# A nanobody against a Mollicutes acyl carrier protein

The target, an acyl carrier protein from Mollicutes: MDYTDQIIKELKKQGVKGNLTSNTNLKEVGLDSLDLMDMVVKLEDKFNIMVPDEELENIKTIGDLDKLIIKLKG

The starting nanobody: EVQLVESGGGLVQPGGSLRLSCTASGMPDSRNVFGWYRQAPGNQRELAATIVTSLFRDYADSVKGRFTISRDKNTVYLQMNSLKPEDTAVYYCHLLIFNRSGDRTDYWGQGTQVTVSS

The site is largely helical, with a hydrophobic patch (Leu34, Leu36, Met37, Val41) bordered by acidic residues (Asp32, Asp38, Glu44, Asp45, Asp53, Glu57). The binder's CDR1 and CDR3 meet the target around Met37 and Val41, while CDR2 runs past its Lys27, Ser33 and Glu57. Both chains are numbered sequentially, with no antibody numbering scheme.

All structures here are computed, and every verdict on binding is a prediction rather than a measurement. Each round edits the best binder so far, called the parent.

## CDR2 around the target's Ser33

Round 1 puts leucine in place of Ile51, serine in place of Phe56 and asparagine in place of Leu96. Phe56 rests against the target's Leu26, Lys27 and Leu36; the others graze its Ser33 and Leu34, respectively. The set is predicted to be tolerated, without gain, so the parent stays. Ser56 has no lasting contact, but new hydrogen bonds from binder Ser54 to target Asp53 may compensate.

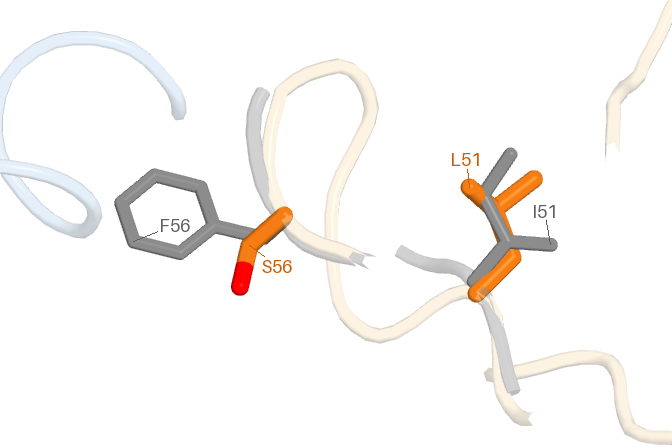
Serine for Phe56 and leucine for Ile51, with old side chains gray and new ones orange; target residues, blue in other close-ups, are too distant to be drawn. Each close-up shows one of several predicted models, with close polar atoms joined by dashes; a bond that most other predictions lack is treated as absent in the text.

Round 2 tries tyrosine in place of both Val52 and Asp58, and glutamate in place of Leu55. Val52 touches the target's Ser33 and Met37, Asp58 hydrogen-bonds to Ser33, and Leu55 brushes the stretch around target Glu57. The variant is predicted to bind far worse, and no reliable complex emerges. Two added rings may crowd Ser33.

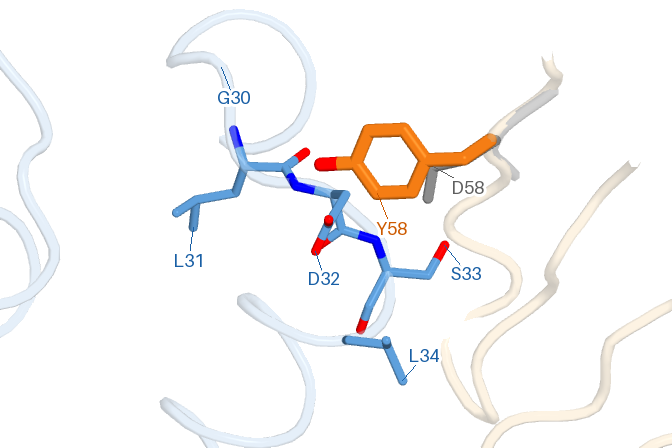
Tyrosine for Asp58, overlaid on the parent's pose near target Asp32, Ser33 and Leu34.

Round 3 places serine at Ile51 and Asp58, and glutamine at Phe56, all neighbors of target Ser33. Predicted binding is about level, and the parent stays. The pose shifts: both serines lack stable contacts, while Gln56 hydrogen-bonds to Ser33, perhaps standing in for Asp58.

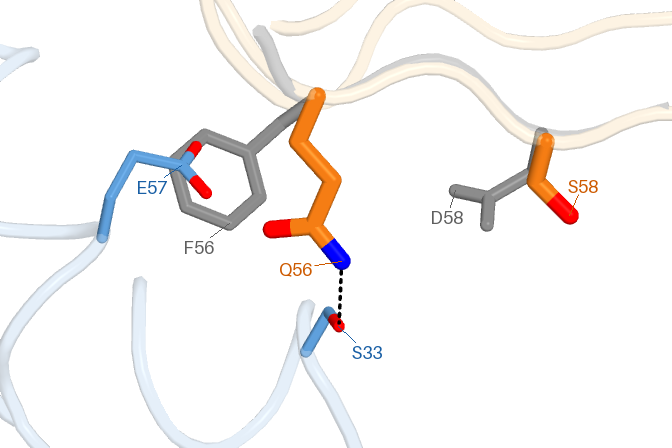
Glutamine for Phe56 and serine for Asp58, with target Ser33 and Glu57.

## Position 31 and the CDR2 loop

Round 4 has lysine in place of Arg31, which lies on the target's Met37, Val41 and Val51 and forms salt bridges with its Glu44 and Asp53. The edit is predicted to be advantageous and enters the parent. Lys31 gives up Asp53 but keeps the Glu44 bridge and a hydrogen bond to the Val51 backbone, and adds packing against target Leu56. Its slimmer tip probably suits this partly hydrophobic spot.

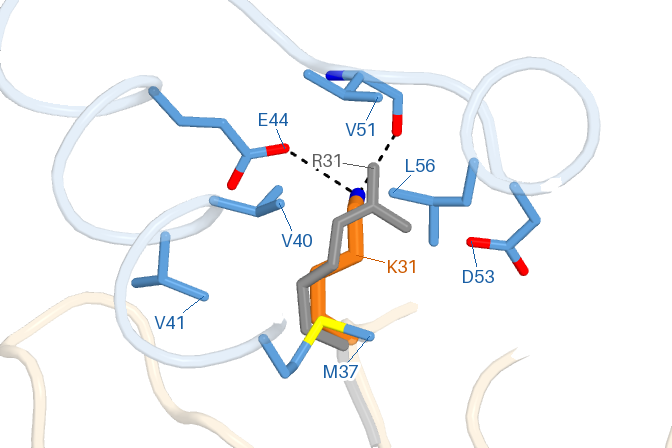
Lysine for Arg31, among target Met37, Val41, Glu44, Val51, Asp53 and Leu56.

Round 5 brings glutamate in place of Ser54, alanine in place of Leu55 and isoleucine in place of Arg57. These residues meet the target's Glu57, Lys60 and Lys27, respectively. The edits are predicted to be neutral together and are not kept. The Glu57 hydrogen bond goes and the Lys60 contact fades, while the Lys27 bond survives, being made by the binder's backbone.

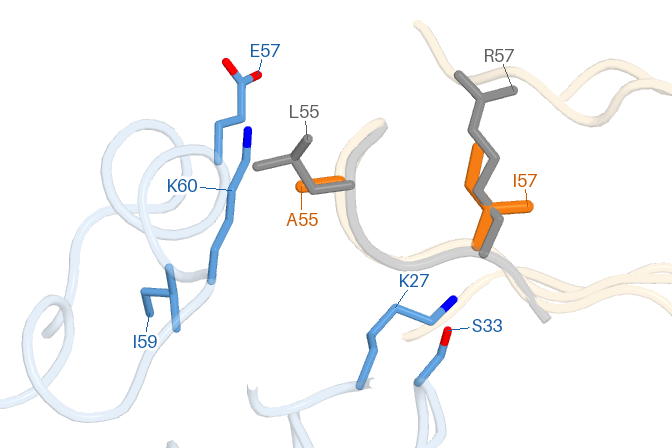
Alanine for Leu55 and isoleucine for Arg57, near target Lys27, Glu57 and Lys60.

Round 6 sets threonine in place of Lys31, isoleucine in place of Leu55 and glutamate in place of Asp58, whose target partners include Glu44, Lys60 and Ser33, respectively. The combination is predicted to be severely damaging, with no dependable pose. Threonine cannot supply the salt bridge, though the longer acid at 58 could also be responsible.

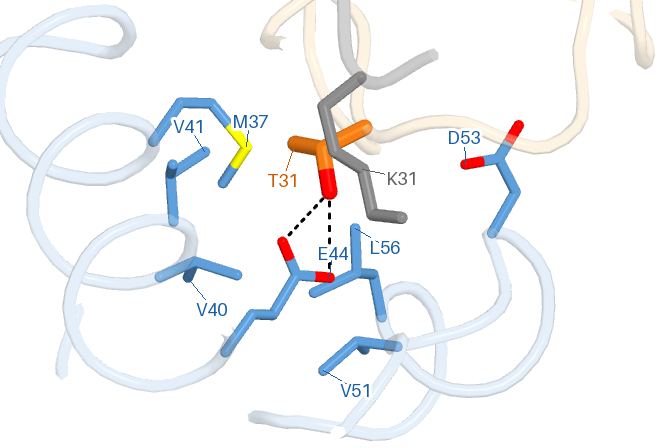
Threonine for Lys31, with target Met37, Val41, Glu44 and Val51.

Round 7 uses tryptophan in place of Val33, valine in place of Thr50 and histidine in place of Asp58. Val33 sits on the target's Leu34 and Met37, Thr50 skims its Ser33, and Asp58 bonds to that serine. This binder is predicted to bind far worse and cannot be placed with confidence. Excess bulk against the helix is a plausible cause.

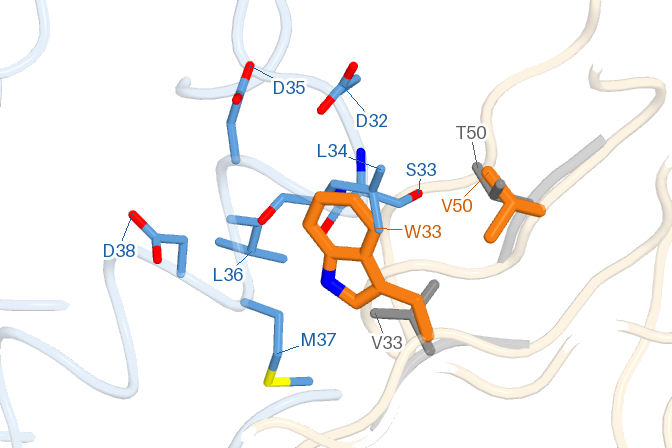
Tryptophan for Val33 and valine for Thr50, overlaid on the parent's pose beside target Ser33, Leu34 and Met37.

Round 8 tests valine in place of Thr53, which leans on the target's Leu56 and Glu57. It is predicted to bind worse. Val53 keeps those contacts and adds target Asp53, but binder Phe56 loses its backbone bond to target Ser33. Replacing a hydroxyl with a methyl beside acidic residues may unsettle the loop.

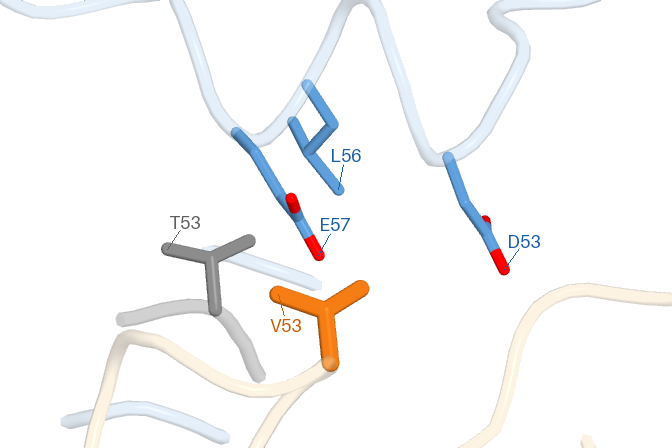
Valine for Thr53, with target Asp53, Leu56 and Glu57.

Round 9 isolates glutamate in place of Ser54, a hydrogen-bond partner of target Glu57. The edit is predicted to be tolerated, and the parent stands. Glu54 holds no lasting contact, so the serine's bond seems dispensable.

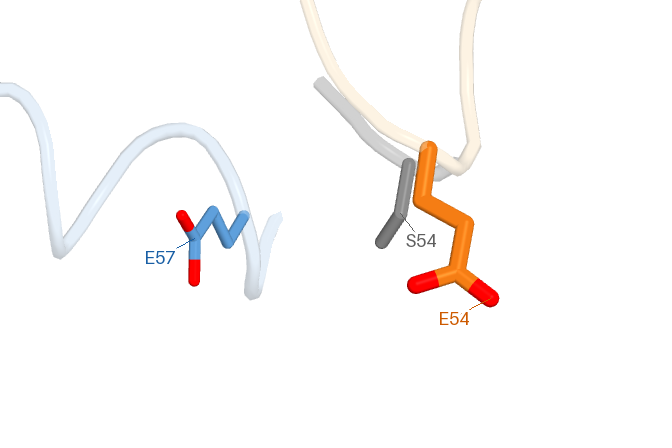
Glutamate for Ser54, beside target Glu57.

## The hydrophobic patch and its margins

Round 10 combines alanine in place of Lys31, aspartate in place of Phe56 and isoleucine in place of Phe98. Lys31 and Phe98 both cover the target's Met37 and Val41, and Phe56 covers its Leu26 and Leu36. The variant is predicted to bind far worse, with no trustworthy pose. Much nonpolar surface and a salt bridge go at once, so no single edit can be blamed.

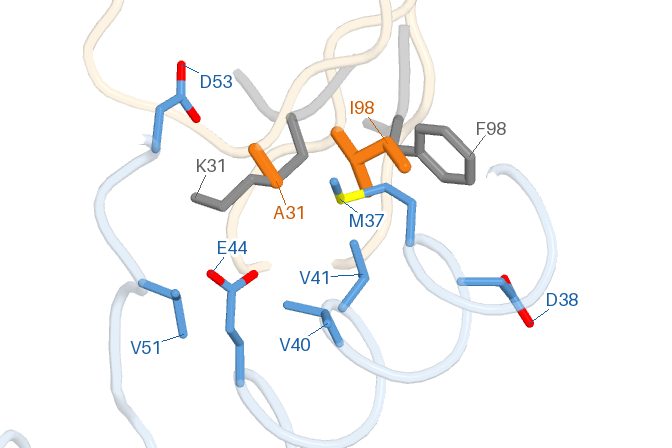
Alanine for Lys31 and isoleucine for Phe98, near target Met37, Asp38, Val41 and Glu44.

Round 11 puts tyrosine in place of Phe56, by target Leu26 and Leu36, and threonine in place of Asp58, by target Ser33. The pair is predicted to be damaging. Tyr56 bonds to the backbone of target Ile59 but leaves Leu26, and Thr58 makes no hydrogen bond to Ser33. Either loss could matter, though round 3 tolerates similar ones in a shifted pose.

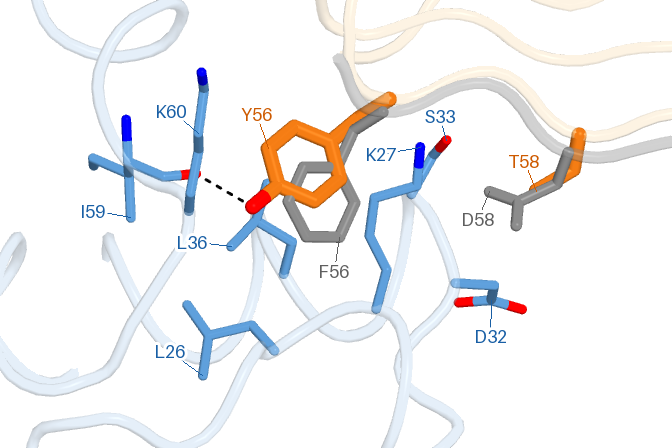
Tyrosine for Phe56 and threonine for Asp58, with target Leu26, Asp32, Ser33 and Ile59.

Round 12 introduces threonine in place of Ser30, and alanine in place of both Val52 and Leu96. Ser30 has no regular partner, Val52 touches target Ser33 and Met37, and Leu96 grazes target Leu34. This design is predicted to bind far better and becomes the parent. Ala52 gains a backbone hydrogen bond to Ser33, and binder Phe98 reaches Leu34, although binder Arg104 loses its salt bridge to target Asp38. Smaller side chains may let the helix settle closer, but the edits' shares are unresolved.

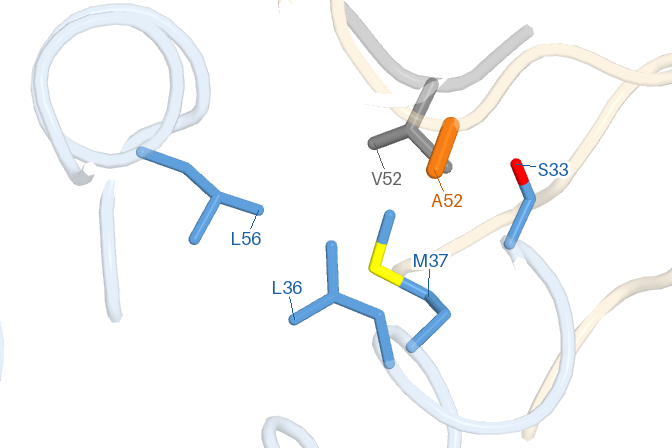
Alanine for Val52, near target Ser33, Leu36, Met37 and Leu56.

Round 13 tries tyrosine in place of Asn99, which only skims target Val41. It is predicted to make no real difference and is not kept. The ring remains just as peripheral.

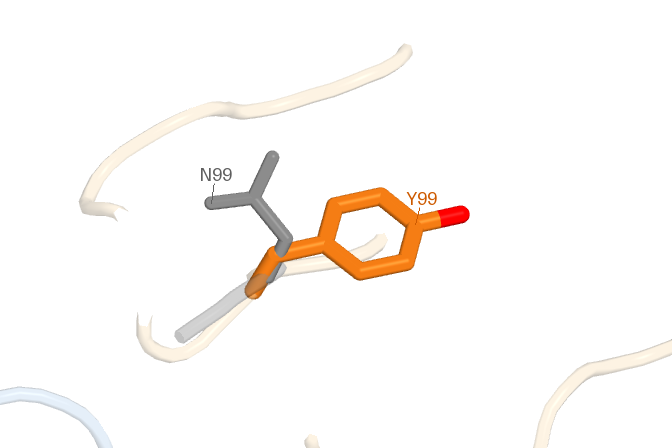
Tyrosine for Asn99, with no target residue near enough to draw.

## CDR2 between the target's Lys27 and Glu57

Round 14 returns to glutamate in place of Ser54, which now bonds to target Glu57 through both backbone and side chain. The edit is predicted to be tolerated, leaving the parent unchanged. The backbone bond persists and may be sufficient.

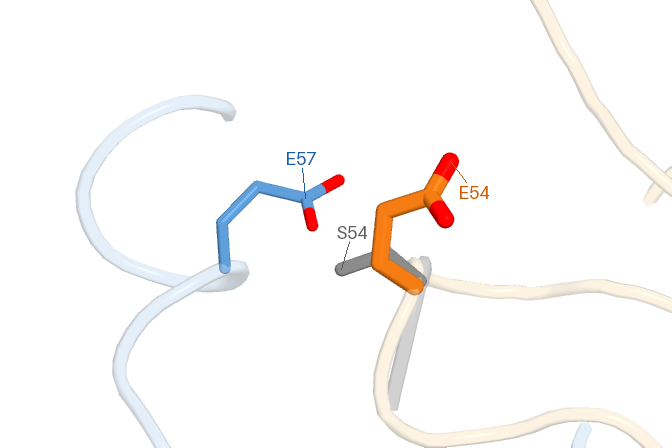
Glutamate for Ser54, next to target Glu57.

Round 15 has asparagine in place of Ala52, which nestles against target Ser33 and bonds to it. The edit alone is predicted to be severely damaging. Asn52 touches Ser33 and Met37, but the hydrogen bond disappears, as do those from binder Ser54 to target Glu57. A larger, polar side chain probably displaces CDR2, consistent with the results for tyrosine and alanine here.

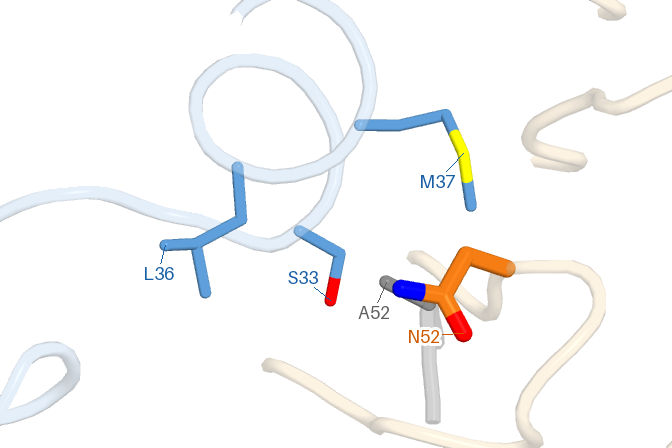
Asparagine for Ala52, against target Ser33, Leu36 and Met37.

Round 16 pairs isoleucine in place of Arg57 with tyrosine in place of Asn99; the old residues lightly touch target Ser33 and Val41, respectively. The pair is predicted to bind better, and both edits are carried forward. Ile57 makes a backbone bond to target Lys27, while Ala52 loses its bond to Ser33. Since Tyr99 alone is neutral, isoleucine is the likelier contributor, perhaps by restoring a bond this parent lacks; in round 5 that bond is already present.

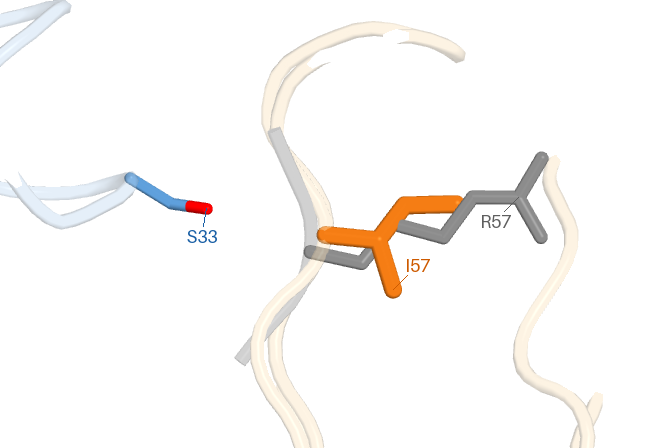
Isoleucine for Arg57, near target Ser33.

## The rim of the interface

Round 17 puts methionine in place of Phe34 and glycine in place of both Ser101 and Asp103, none of which has a stable target contact. The set is predicted to be neutral and is not adopted. Only Gly101 approaches the target, brushing Asp45.

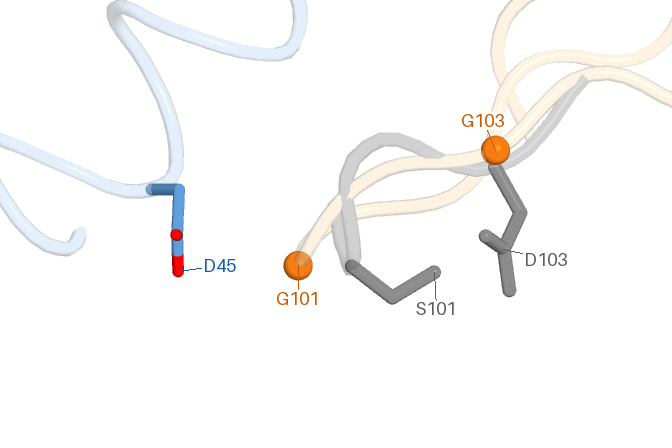
Glycines for Ser101 and Asp103, with target Asp45.

Round 18 takes glycine in place of the unengaged Ser101 alone. It is predicted to be tolerated, and the parent stays. The faint contact with target Asp45 recurs and apparently adds little.

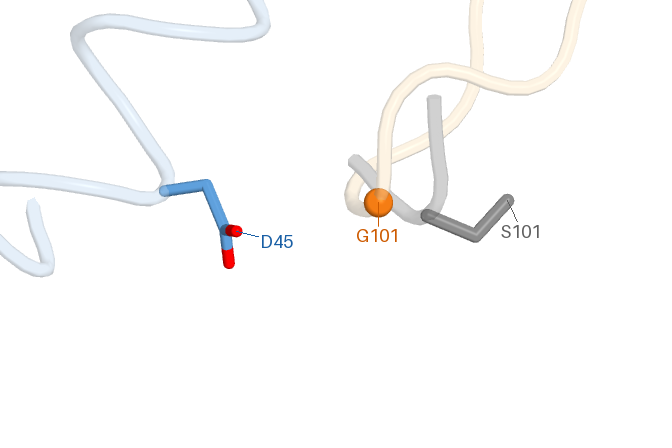
Glycine for Ser101, near target Asp45.

Round 19 combines isoleucine in place of Asn32, which grazes target Met37, with glutamate in place of Ser54, bonded to target Glu57. Predicted binding is essentially unchanged, so neither is kept. Ile32 stays marginal, and Glu54 retains the backbone bond.

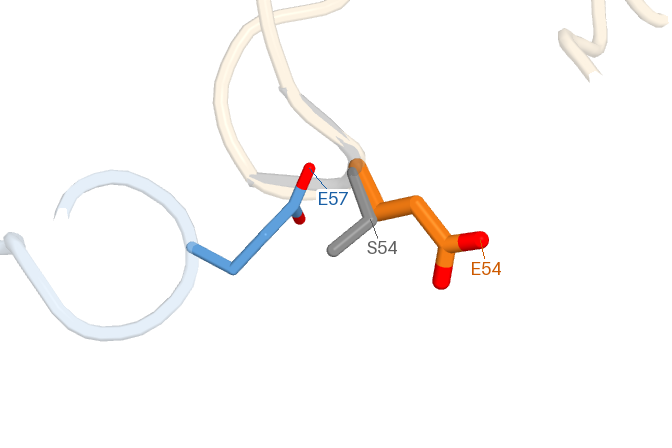
Glutamate for Ser54, alongside target Glu57.

## What the target wants

The best design comes from round 16 and is predicted to bind far better than the start, with a confidently modelled interface. It carries Thr30, Lys31, Ala52, Ile57, Ala96 and Tyr99.

Its sequence: EVQLVESGGGLVQPGGSLRLSCTASGMPDTKNVFGWYRQAPGNQRELAATIATSLFIDYADSVKGRFTISRDKNTVYLQMNSLKPEDTAVYYCHLAIFYRSGDRTDYWGQGTQVTVSS

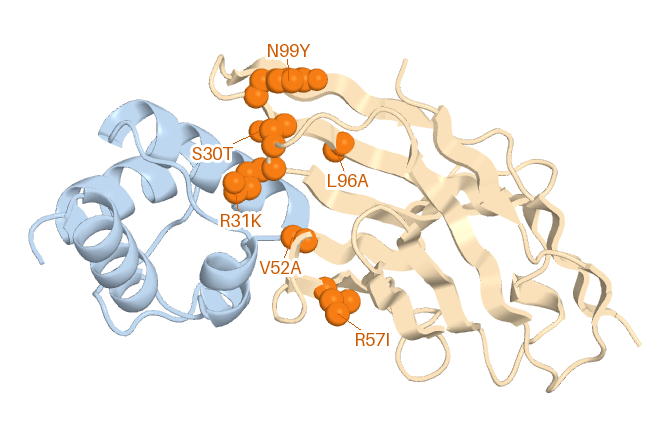
The final complex, target pale blue and binder pale orange, with side chains that differ from the start as orange spheres.

The predictions favor nonpolar cover over the target's Leu34, Met37 and Val41, supplied by binder Val33 and Phe98, with lysine at 31 crossing the patch to pair with target Glu44. In CDR2 they favor a very small residue at 52, threonine over valine at 53 and, in this setting, isoleucine at 57. Binder Asp58 bonds to target Ser33 and forms a salt bridge with Lys27, while binder Phe56 covers target Leu26 and Leu36, though some variants replace these two without predicted loss.

The models argue against asparagine at 52. Bulky residues at 33, 52 or 58 and short ones at 31 also look risky, though that evidence comes from combined edits. Binder positions 54, 99 and 101 accept the substitutions tried with little predicted effect.